The target is a DUF1330 domain-containing protein from Noviherbaspirillum pedocola, or possibly a single domain of it.

Target sequence: MPNAYVVGKISVKDERKWVEYRNQVPATIAPWGGEVVFRGKKASDFAKENPYTDIVVIRFPSIEAAKAWEASPAYQSIIPLRQEAAEVMLTAYQA

The site is largely helical, running from Glu70 to Glu84 and taking in Gln24 and the loop residues Pro31 and Trp32. The binder is an antibody Fv whose heavy- and light-chain residues are prefixed H: and L:, while target residues carry no prefix. Numbering is sequential along each chain.

Starting design: VH: EVQLVESGGGLVQPGGSLRLSCAASGFTFSKYHMHWVRQAPGKGLEWVAYIGTFNGRTSYADSVKGRFTISADTSKNTAYLQMNSLRAEDTAVYYCARMDYVGGGTGYFDYWGQGTLVTVSS VL: DIQMTQSPSSLSASVGDRVTITCRASQSISDFLAWYQQKPGKAPKLLIYSADTLQSGVPSRFSGSRSGTDFTLTISSLQPEDFATYYCQQDLSYPLTFGQGTKVEIK

Predicted structure:
Amino acid sequence: MPNAYVVGKISVKDERKWVEYRNQVPATIAPWGGEVVFRGKKASDFAKENPYTDIVVIRFPSIEAAKAWEASPAYQSIIPLRQEAAEVMLTAYQA
Amino acid sequence: EVQLVESGGGLVQPGGSLRLSCAASGFTFSKYHMHWVRQAPGKGLEWVAYIGTFNGRTSYADSVKGRFTISADTSKNTAYLQMNSLRAEDTAVYYCARMDYVGGGTGYFDYWGQGTLVTVSS
Amino acid sequence: DIQMTQSPSSLSASVGDRVTITCRASQSISDFLAWYQQKPGKAPKLLIYSADTLQSGVPSRFSGSRSGTDFTLTISSLQPEDFATYYCQQDLSYPLTFGQGTKVEIK
């Protein structure tokens, strides 16, 4: 099965709540085999403007695992905190 | 004080419809998942449905898909369960329950209502 | 769907006994397991969440543990008020599922 990658593009609204949210994410992805493989800040836009300043990439062993994670009780329950903390575009890609 | 109060239960014929309400107080309703869990007389607990009050996301048990609809009105702090095409096996006490997400978002029910009885009898 | 198999279905015990109830998940659920107590005519009450964490206000005679997909609720010294039915519930994924229950009767 090819890996899947969940890409989060992030603009933080509340730094304290963002830290609180981010600290809870590892426990939600672990049961599904998820692993954060990249975090970064935008340095430049080379083509078309990306309005987000930060990125995270989470690798899952399959697209099915990524979808199950996103739908899980554990992840869904921290979405209110995420919404208060940041504007987030969250997209799954299959390798 | 967290309180959940169910209402709308009663006696209904097979094929009929009923709407249950769960009035919530004592917490920020828009920050929680709300669930319905039912228990047939003398039987165990069966999860029925949930709604994320903040995003409208829902999921249903296979036994009720296509017949039941969960909804929420955040201006009234109330969750609803619309039950259509009722069957005898839907006879149960229906509880509403709050799912706690504090402490990493584990999905356990820390507060339950007292339940409302639905009887589906021919 | 994740099935939860609970045993025993019922038991009788004396005040002061150590009581053990088990619940087996049909697949790995990590620590995403809760235990509830339900007395006749009442709503369920949360005892333990995350497999082994005691809910606030629950007596310390209750404890939970996990070994792989096997989960255990222990009452170290049974009290008369512990007459109830106990349910496990997985919260890893939808649909949420409960064990069939264990009725504890006091001799």

All structures and outcomes described here come from computation, and none from measurement. Each variant is built on and compared with the baseline, the best design up to that point.

After H:N55V+H:G104Q+L:S93K, the predicted affinity for the target is much lower. In the baseline, H:Asn55 grazes Gln76 and Ile79, H:Gly104 makes a backbone hydrogen bond to Gln24, and L:Ser93 lies against Trp32. The variant cannot be placed reliably on the target, and the loss cannot be assigned to one mutation.

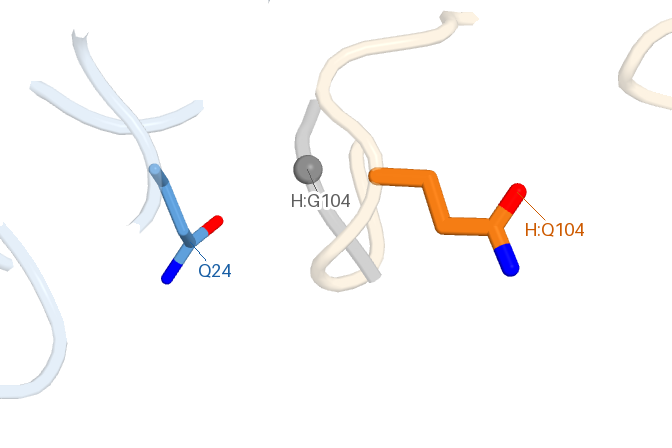
H:G104Q is shown near Gln24, with the old residue in gray, the new one in orange and the target in blue. Throughout, dashed lines are the polar contacts of just the one model drawn; a bond that most other predictions lack is treated as absent in the text.

For the H:K31I variant, we would expect binding to be far weaker than the baseline's. H:Lys31, in CDR-H1, forms a salt bridge with Glu84. Isoleucine cannot pair with a carboxylate, which probably explains why no dependable binding mode remains.

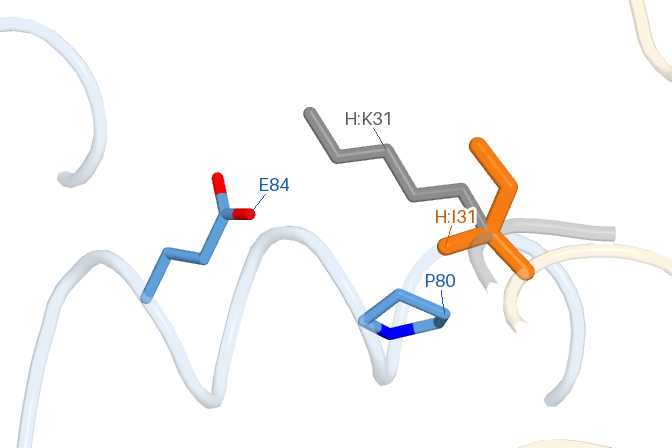
H:K31I is shown with Pro80 and Glu84.

The predicted affinity of H:Y101T+H:T106I+L:F32G marks a steep decline from the baseline. H:Tyr101 rests on Ser77 and L:Phe32 on Pro31 and Ala74, whereas H:Thr106 has no persistent contact. Removing two aromatic rings at once plausibly strips away too much packing surface, and the modelled arrangement becomes uncertain.

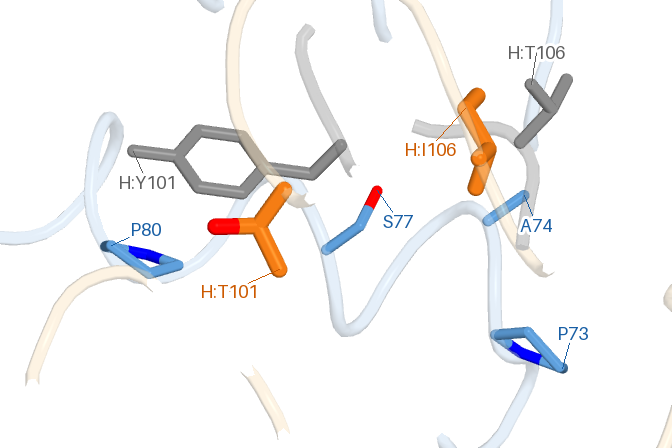
H:Y101T and H:T106I are shown with Pro73, Ala74, Ser77 and Pro80.

After H:F54Y+H:G104T+L:Y94F, the predicted affinity is about the same. H:Tyr54, in CDR-H2, preserves the phenylalanine's packing on Ile79 and Pro80 and adds a hydrogen bond to the Gln76 backbone. H:Thr104 gives up the bond to Gln24 and only brushes Ala27, while L:Phe94 covers Pro73 as the tyrosine does. These effects may be small or may cancel, and the starting design remains the baseline.

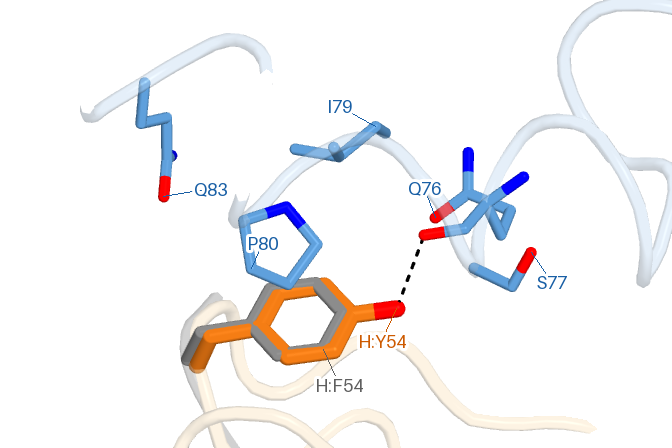
H:F54Y is shown with Gln76, Ile79, Pro80 and Gln83.

For L:L92E, we would expect much weaker binding than the baseline's. L:Leu92, in CDR-L3, sits against Pro31 and Trp32. The variant has no well-defined pose, perhaps because this nonpolar patch offers little to compensate a glutamate for shedding its water.

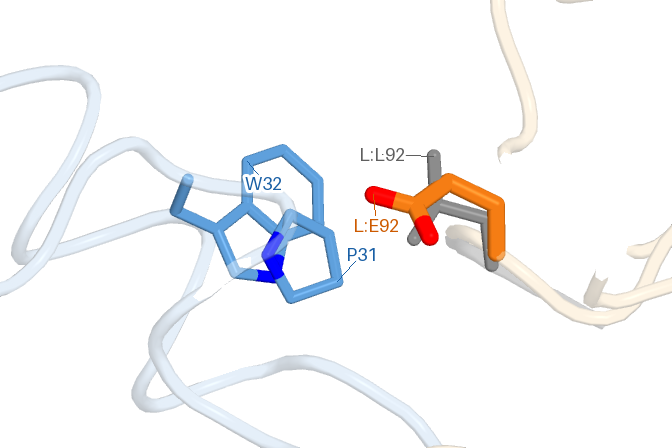
L:L92E is overlaid on the earlier pose beside Pro31 and Trp32.

In predicted affinity, H:G104Q shows no real departure from the baseline, and it is not retained. The backbone hydrogen bond to Gln24 gives way to a glancing contact with the same residue. That bond therefore seems dispensable, and this mutation alone does not account for the first variant's decline.

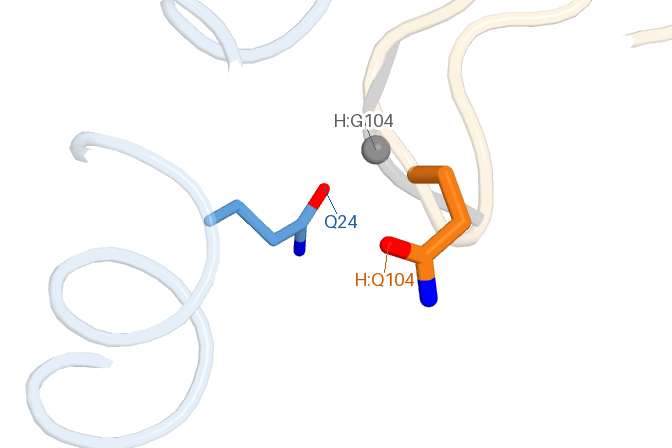
H:G104Q is shown beside Gln24.

After L:L92I, the predicted affinity is lower. Leucine's contacts with Pro31 and Trp32 are replaced by no trustworthy arrangement, although isoleucine is equally large and nonpolar. Shape may thus matter alongside hydrophobicity, since isoleucine branches closer to the backbone.

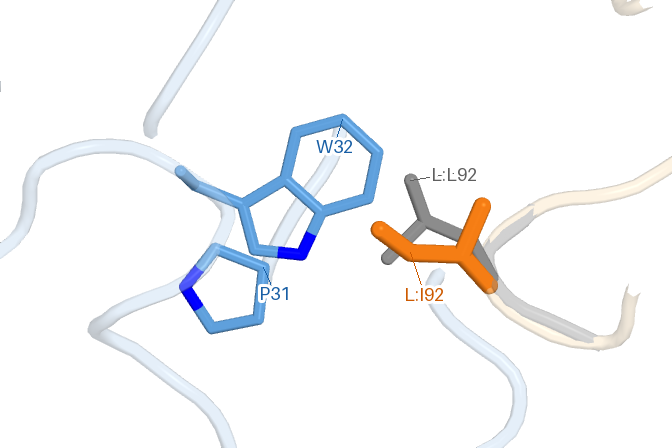
L:L92I is shown with Pro31 and Trp32.

For H:H33D, binding is expected to be far weaker than the baseline's. H:His33, in CDR-H1, leans on Gln76, and with aspartate the complex is no longer convincingly modelled. A short, negatively charged side chain is probably a poor match for this uncharged part of the helix.

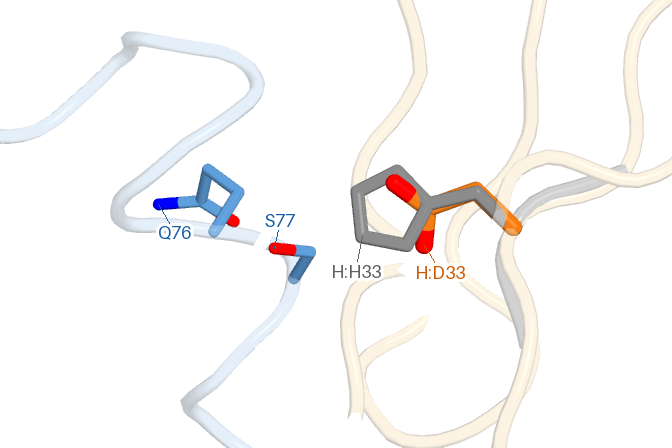
H:H33D is overlaid on the earlier pose near Gln76 and Ser77.

The predicted affinity of H:Y101F is a large improvement over the baseline. Where the CDR-H3 tyrosine packs only on Ser77, phenylalanine engages Pro73, Ala74 and Ser77, although L:Phe32 loses its contact with Ala74. Without a hydroxyl to accommodate, the ring can presumably settle more closely onto these small side chains. This variant becomes the baseline.

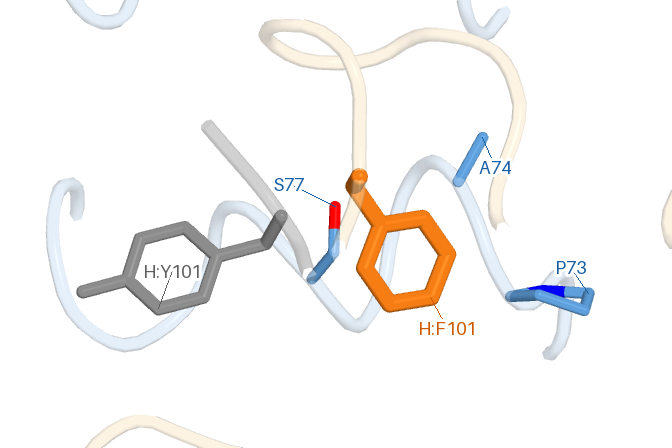
H:Y101F is shown with Pro73, Ala74 and Ser77.

After H:R57M+H:G103P+H:G104L, the predicted affinity is much lower. In the baseline, H:Arg57 pairs with Glu70 and lies against Gln76, H:Gly103 skims Gln24, and H:Gly104 bonds to it. Methionine cannot form the salt bridge, and replacing both glycines restricts CDR-H3. Either could explain why the variant finds no reliable position.

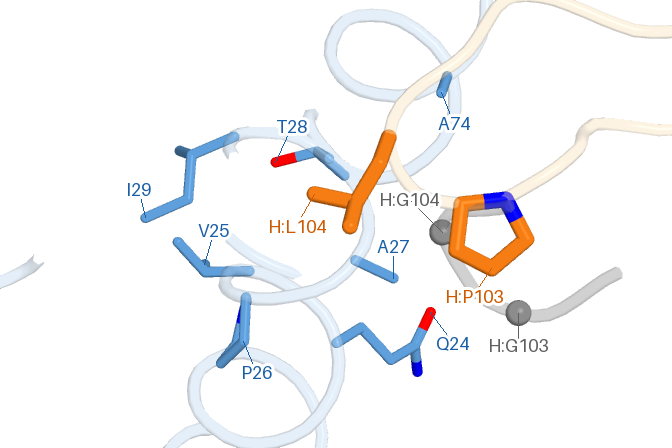
H:G103P and H:G104L are overlaid on the earlier pose near Gln24, Ala27 and Thr28.

For H:G103L+L:L92V+L:Y94H, we would expect far weaker binding than the baseline's. The mutations enlarge the glycine near Gln24, shorten the leucine on Pro31 and Trp32, and put a smaller, more polar ring where tyrosine meets Pro73. No credible complex emerges. Valine branches as isoleucine does and may share its difficulty, but its effect is not isolated.

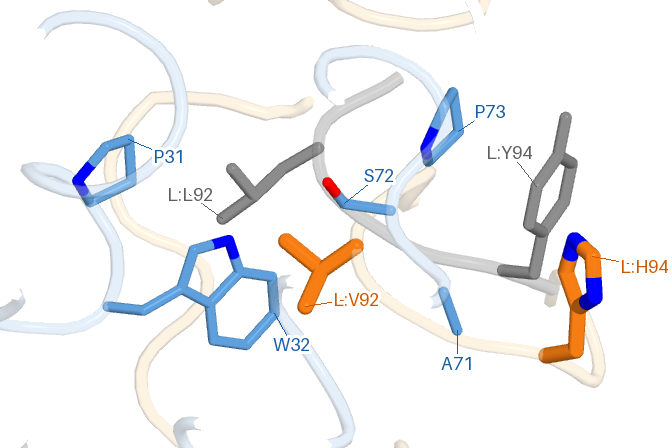
L:L92V and L:Y94H are shown with Pro31, Trp32 and Pro73.

The predicted affinity of L:S93F falls far below the baseline's. L:Ser93 fits against Trp32, and although phenylalanine might in principle stack on a tryptophan, the variant's placement is unresolved. There may be too little room, which would also fit the decline of the earlier variant carrying lysine here.

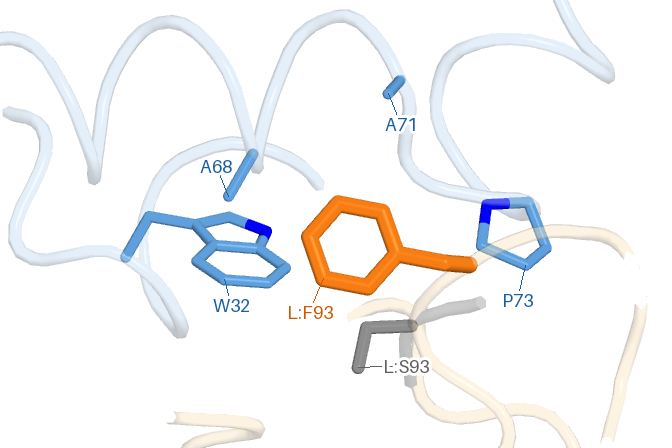
L:S93F is shown with Trp32, Ala71 and Pro73.

After H:H33Q, the predicted affinity is higher. Histidine's packing on Gln76 is exchanged for a hydrogen bond to the Pro73 backbone, while H:Phe54 gains contact with Gln76 and H:Arg57 with Ala71. Glutamine is neutral, longer than aspartate and able to donate hydrogen bonds, which may suit it to a backbone carbonyl. The mutation joins H:Y101F in the baseline.

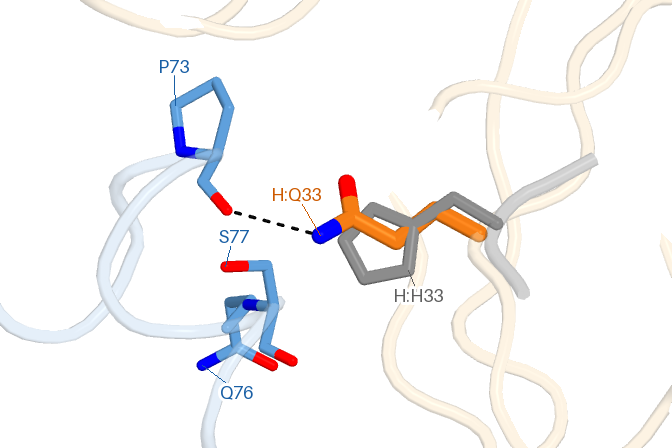
H:H33Q is shown with Pro73, Gln76 and Ser77.

For H:F54Y, we would expect binding on par with the baseline's. Tyrosine keeps the packing on Ile79 and Pro80, trades packing on Gln76 for a hydrogen bond to its backbone, and adds a backbone-mediated bond with Gln83. The new bonds may simply replace bonds to water. The baseline keeps its phenylalanine.

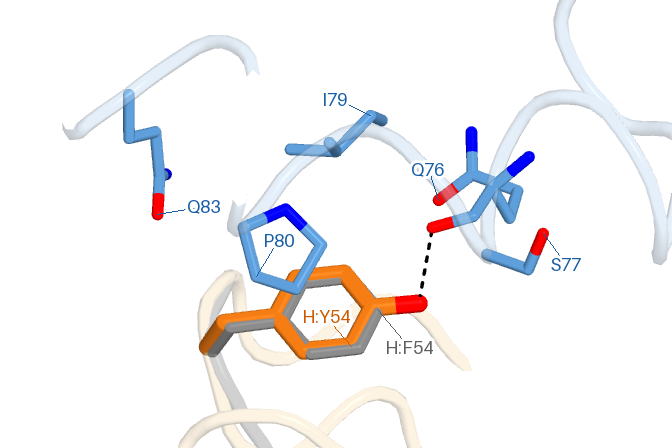
H:F54Y is shown with Gln76, Ile79, Pro80 and Gln83.

The predicted affinity of H:Q33K+H:F101A+H:G104S represents a sharp decline from the baseline. The mutations alter the residues that bond to Pro73, cover Pro73, Ala74 and Ser77, and bond to Gln24, respectively. How the variant would sit is unclear. Losing the ring and introducing a charge are both plausible causes, but they cannot be separated.

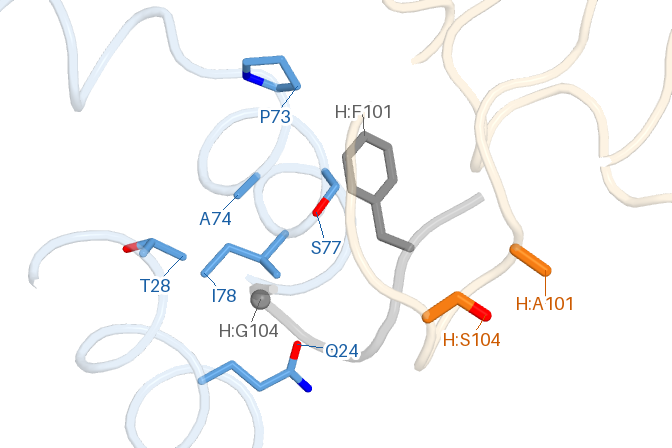
H:F101A and H:G104S are overlaid on the earlier pose with Gln24, Pro73, Ala74 and Ser77.

After H:F54Y+L:S30Y+L:D91S, the predicted affinity is higher. H:Tyr54 makes the same contacts as in the single mutant. In CDR-L1, L:Ser30 has no lasting contact, whereas L:Tyr30 reaches Pro31, packing on it and hydrogen-bonding to its backbone. L:Ser91 only grazes Pro73, as the aspartate does, but removes a charge near the interface. Since H:F54Y alone changes little, the gain probably involves one or both light-chain mutations. All three enter the baseline.

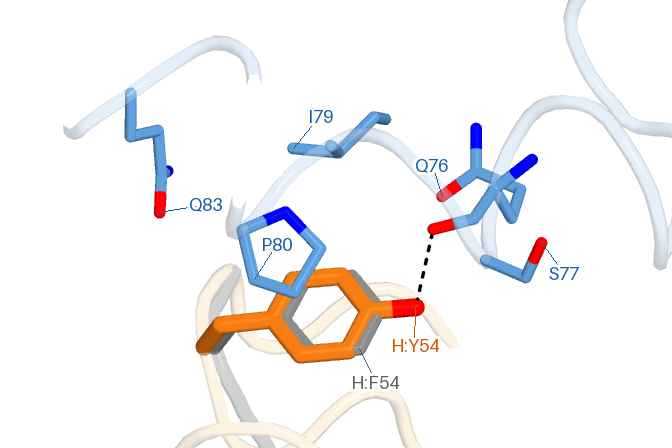
H:F54Y is shown among Gln76, Ser77, Ile79, Pro80 and Gln83.

For H:Y54L+H:G103L+L:L92Y, we would expect much weaker binding than the baseline's. H:Leu54 touches Pro80 and Gln83 but loses Ile79 and the tyrosine's hydrogen bonds. H:Leu103 packs on Gln24, which glycine only skims, and L:Tyr92 retains Pro31 and Trp32 while adding a bond to the Pro31 backbone. Elsewhere, H:Gln33 loses its bond to Pro73. The losses along the helix may outweigh the new contacts, although no single mutation can be held responsible.

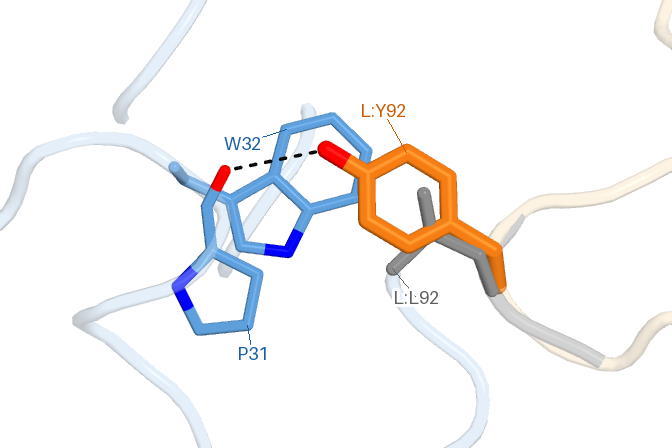
L:L92Y is shown with Pro31 and Trp32.

The best design overall carries H:H33Q+H:F54Y+H:Y101F+L:S30Y+L:D91S. Its interface is modelled with confidence, and it is predicted to bind far better than the starting design.

Final design: VH: EVQLVESGGGLVQPGGSLRLSCAASGFTFSKYQMHWVRQAPGKGLEWVAYIGTYNGRTSYADSVKGRFTISADTSKNTAYLQMNSLRAEDTAVYYCARMDFVGGGTGYFDYWGQGTLVTVSS VL: DIQMTQSPSSLSASVGDRVTITCRASQSIYDFLAWYQQKPGKAPKLLIYSADTLQSGVPSRFSGSRSGTDFTLTISSLQPEDFATYYCQQSLSYPLTFGQGTKVEIK

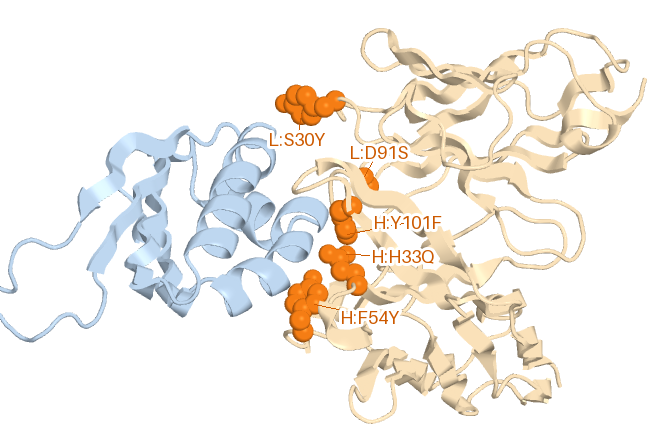
The final complex is shown with the target in pale blue, the binder in pale orange and the mutated side chains as orange spheres.

The predictions favor a binder that lays aromatic rings along the target's helix and supplies neutral hydrogen-bonding groups to its backbone. Phenylalanine suits H:101, over Pro73, Ala74 and Ser77, and glutamine suits H:33, at the Pro73 backbone. Either phenylalanine or tyrosine serves at H:54, over Ile79 and Pro80. Positive charges at H:31 and H:57 meet Glu84 and Glu70, with the lysine supported more directly. Around Pro31 and Trp32, the preferred arrangement has leucine at L:92, a small residue at L:93 and phenylalanine at L:32, with L:Tyr94 nearby on Pro73. L:Tyr30 and L:Ser91 are favored as part of a combination, while H:104 tolerates some variation.

The predictions argue against acidic residues at H:33 and L:92, isoleucine at H:31 and L:92, and a bulky ring at L:93. Combinations that remove the interface's aromatic rings also fare poorly, and an added hydrogen bond does not by itself ensure stronger predicted binding.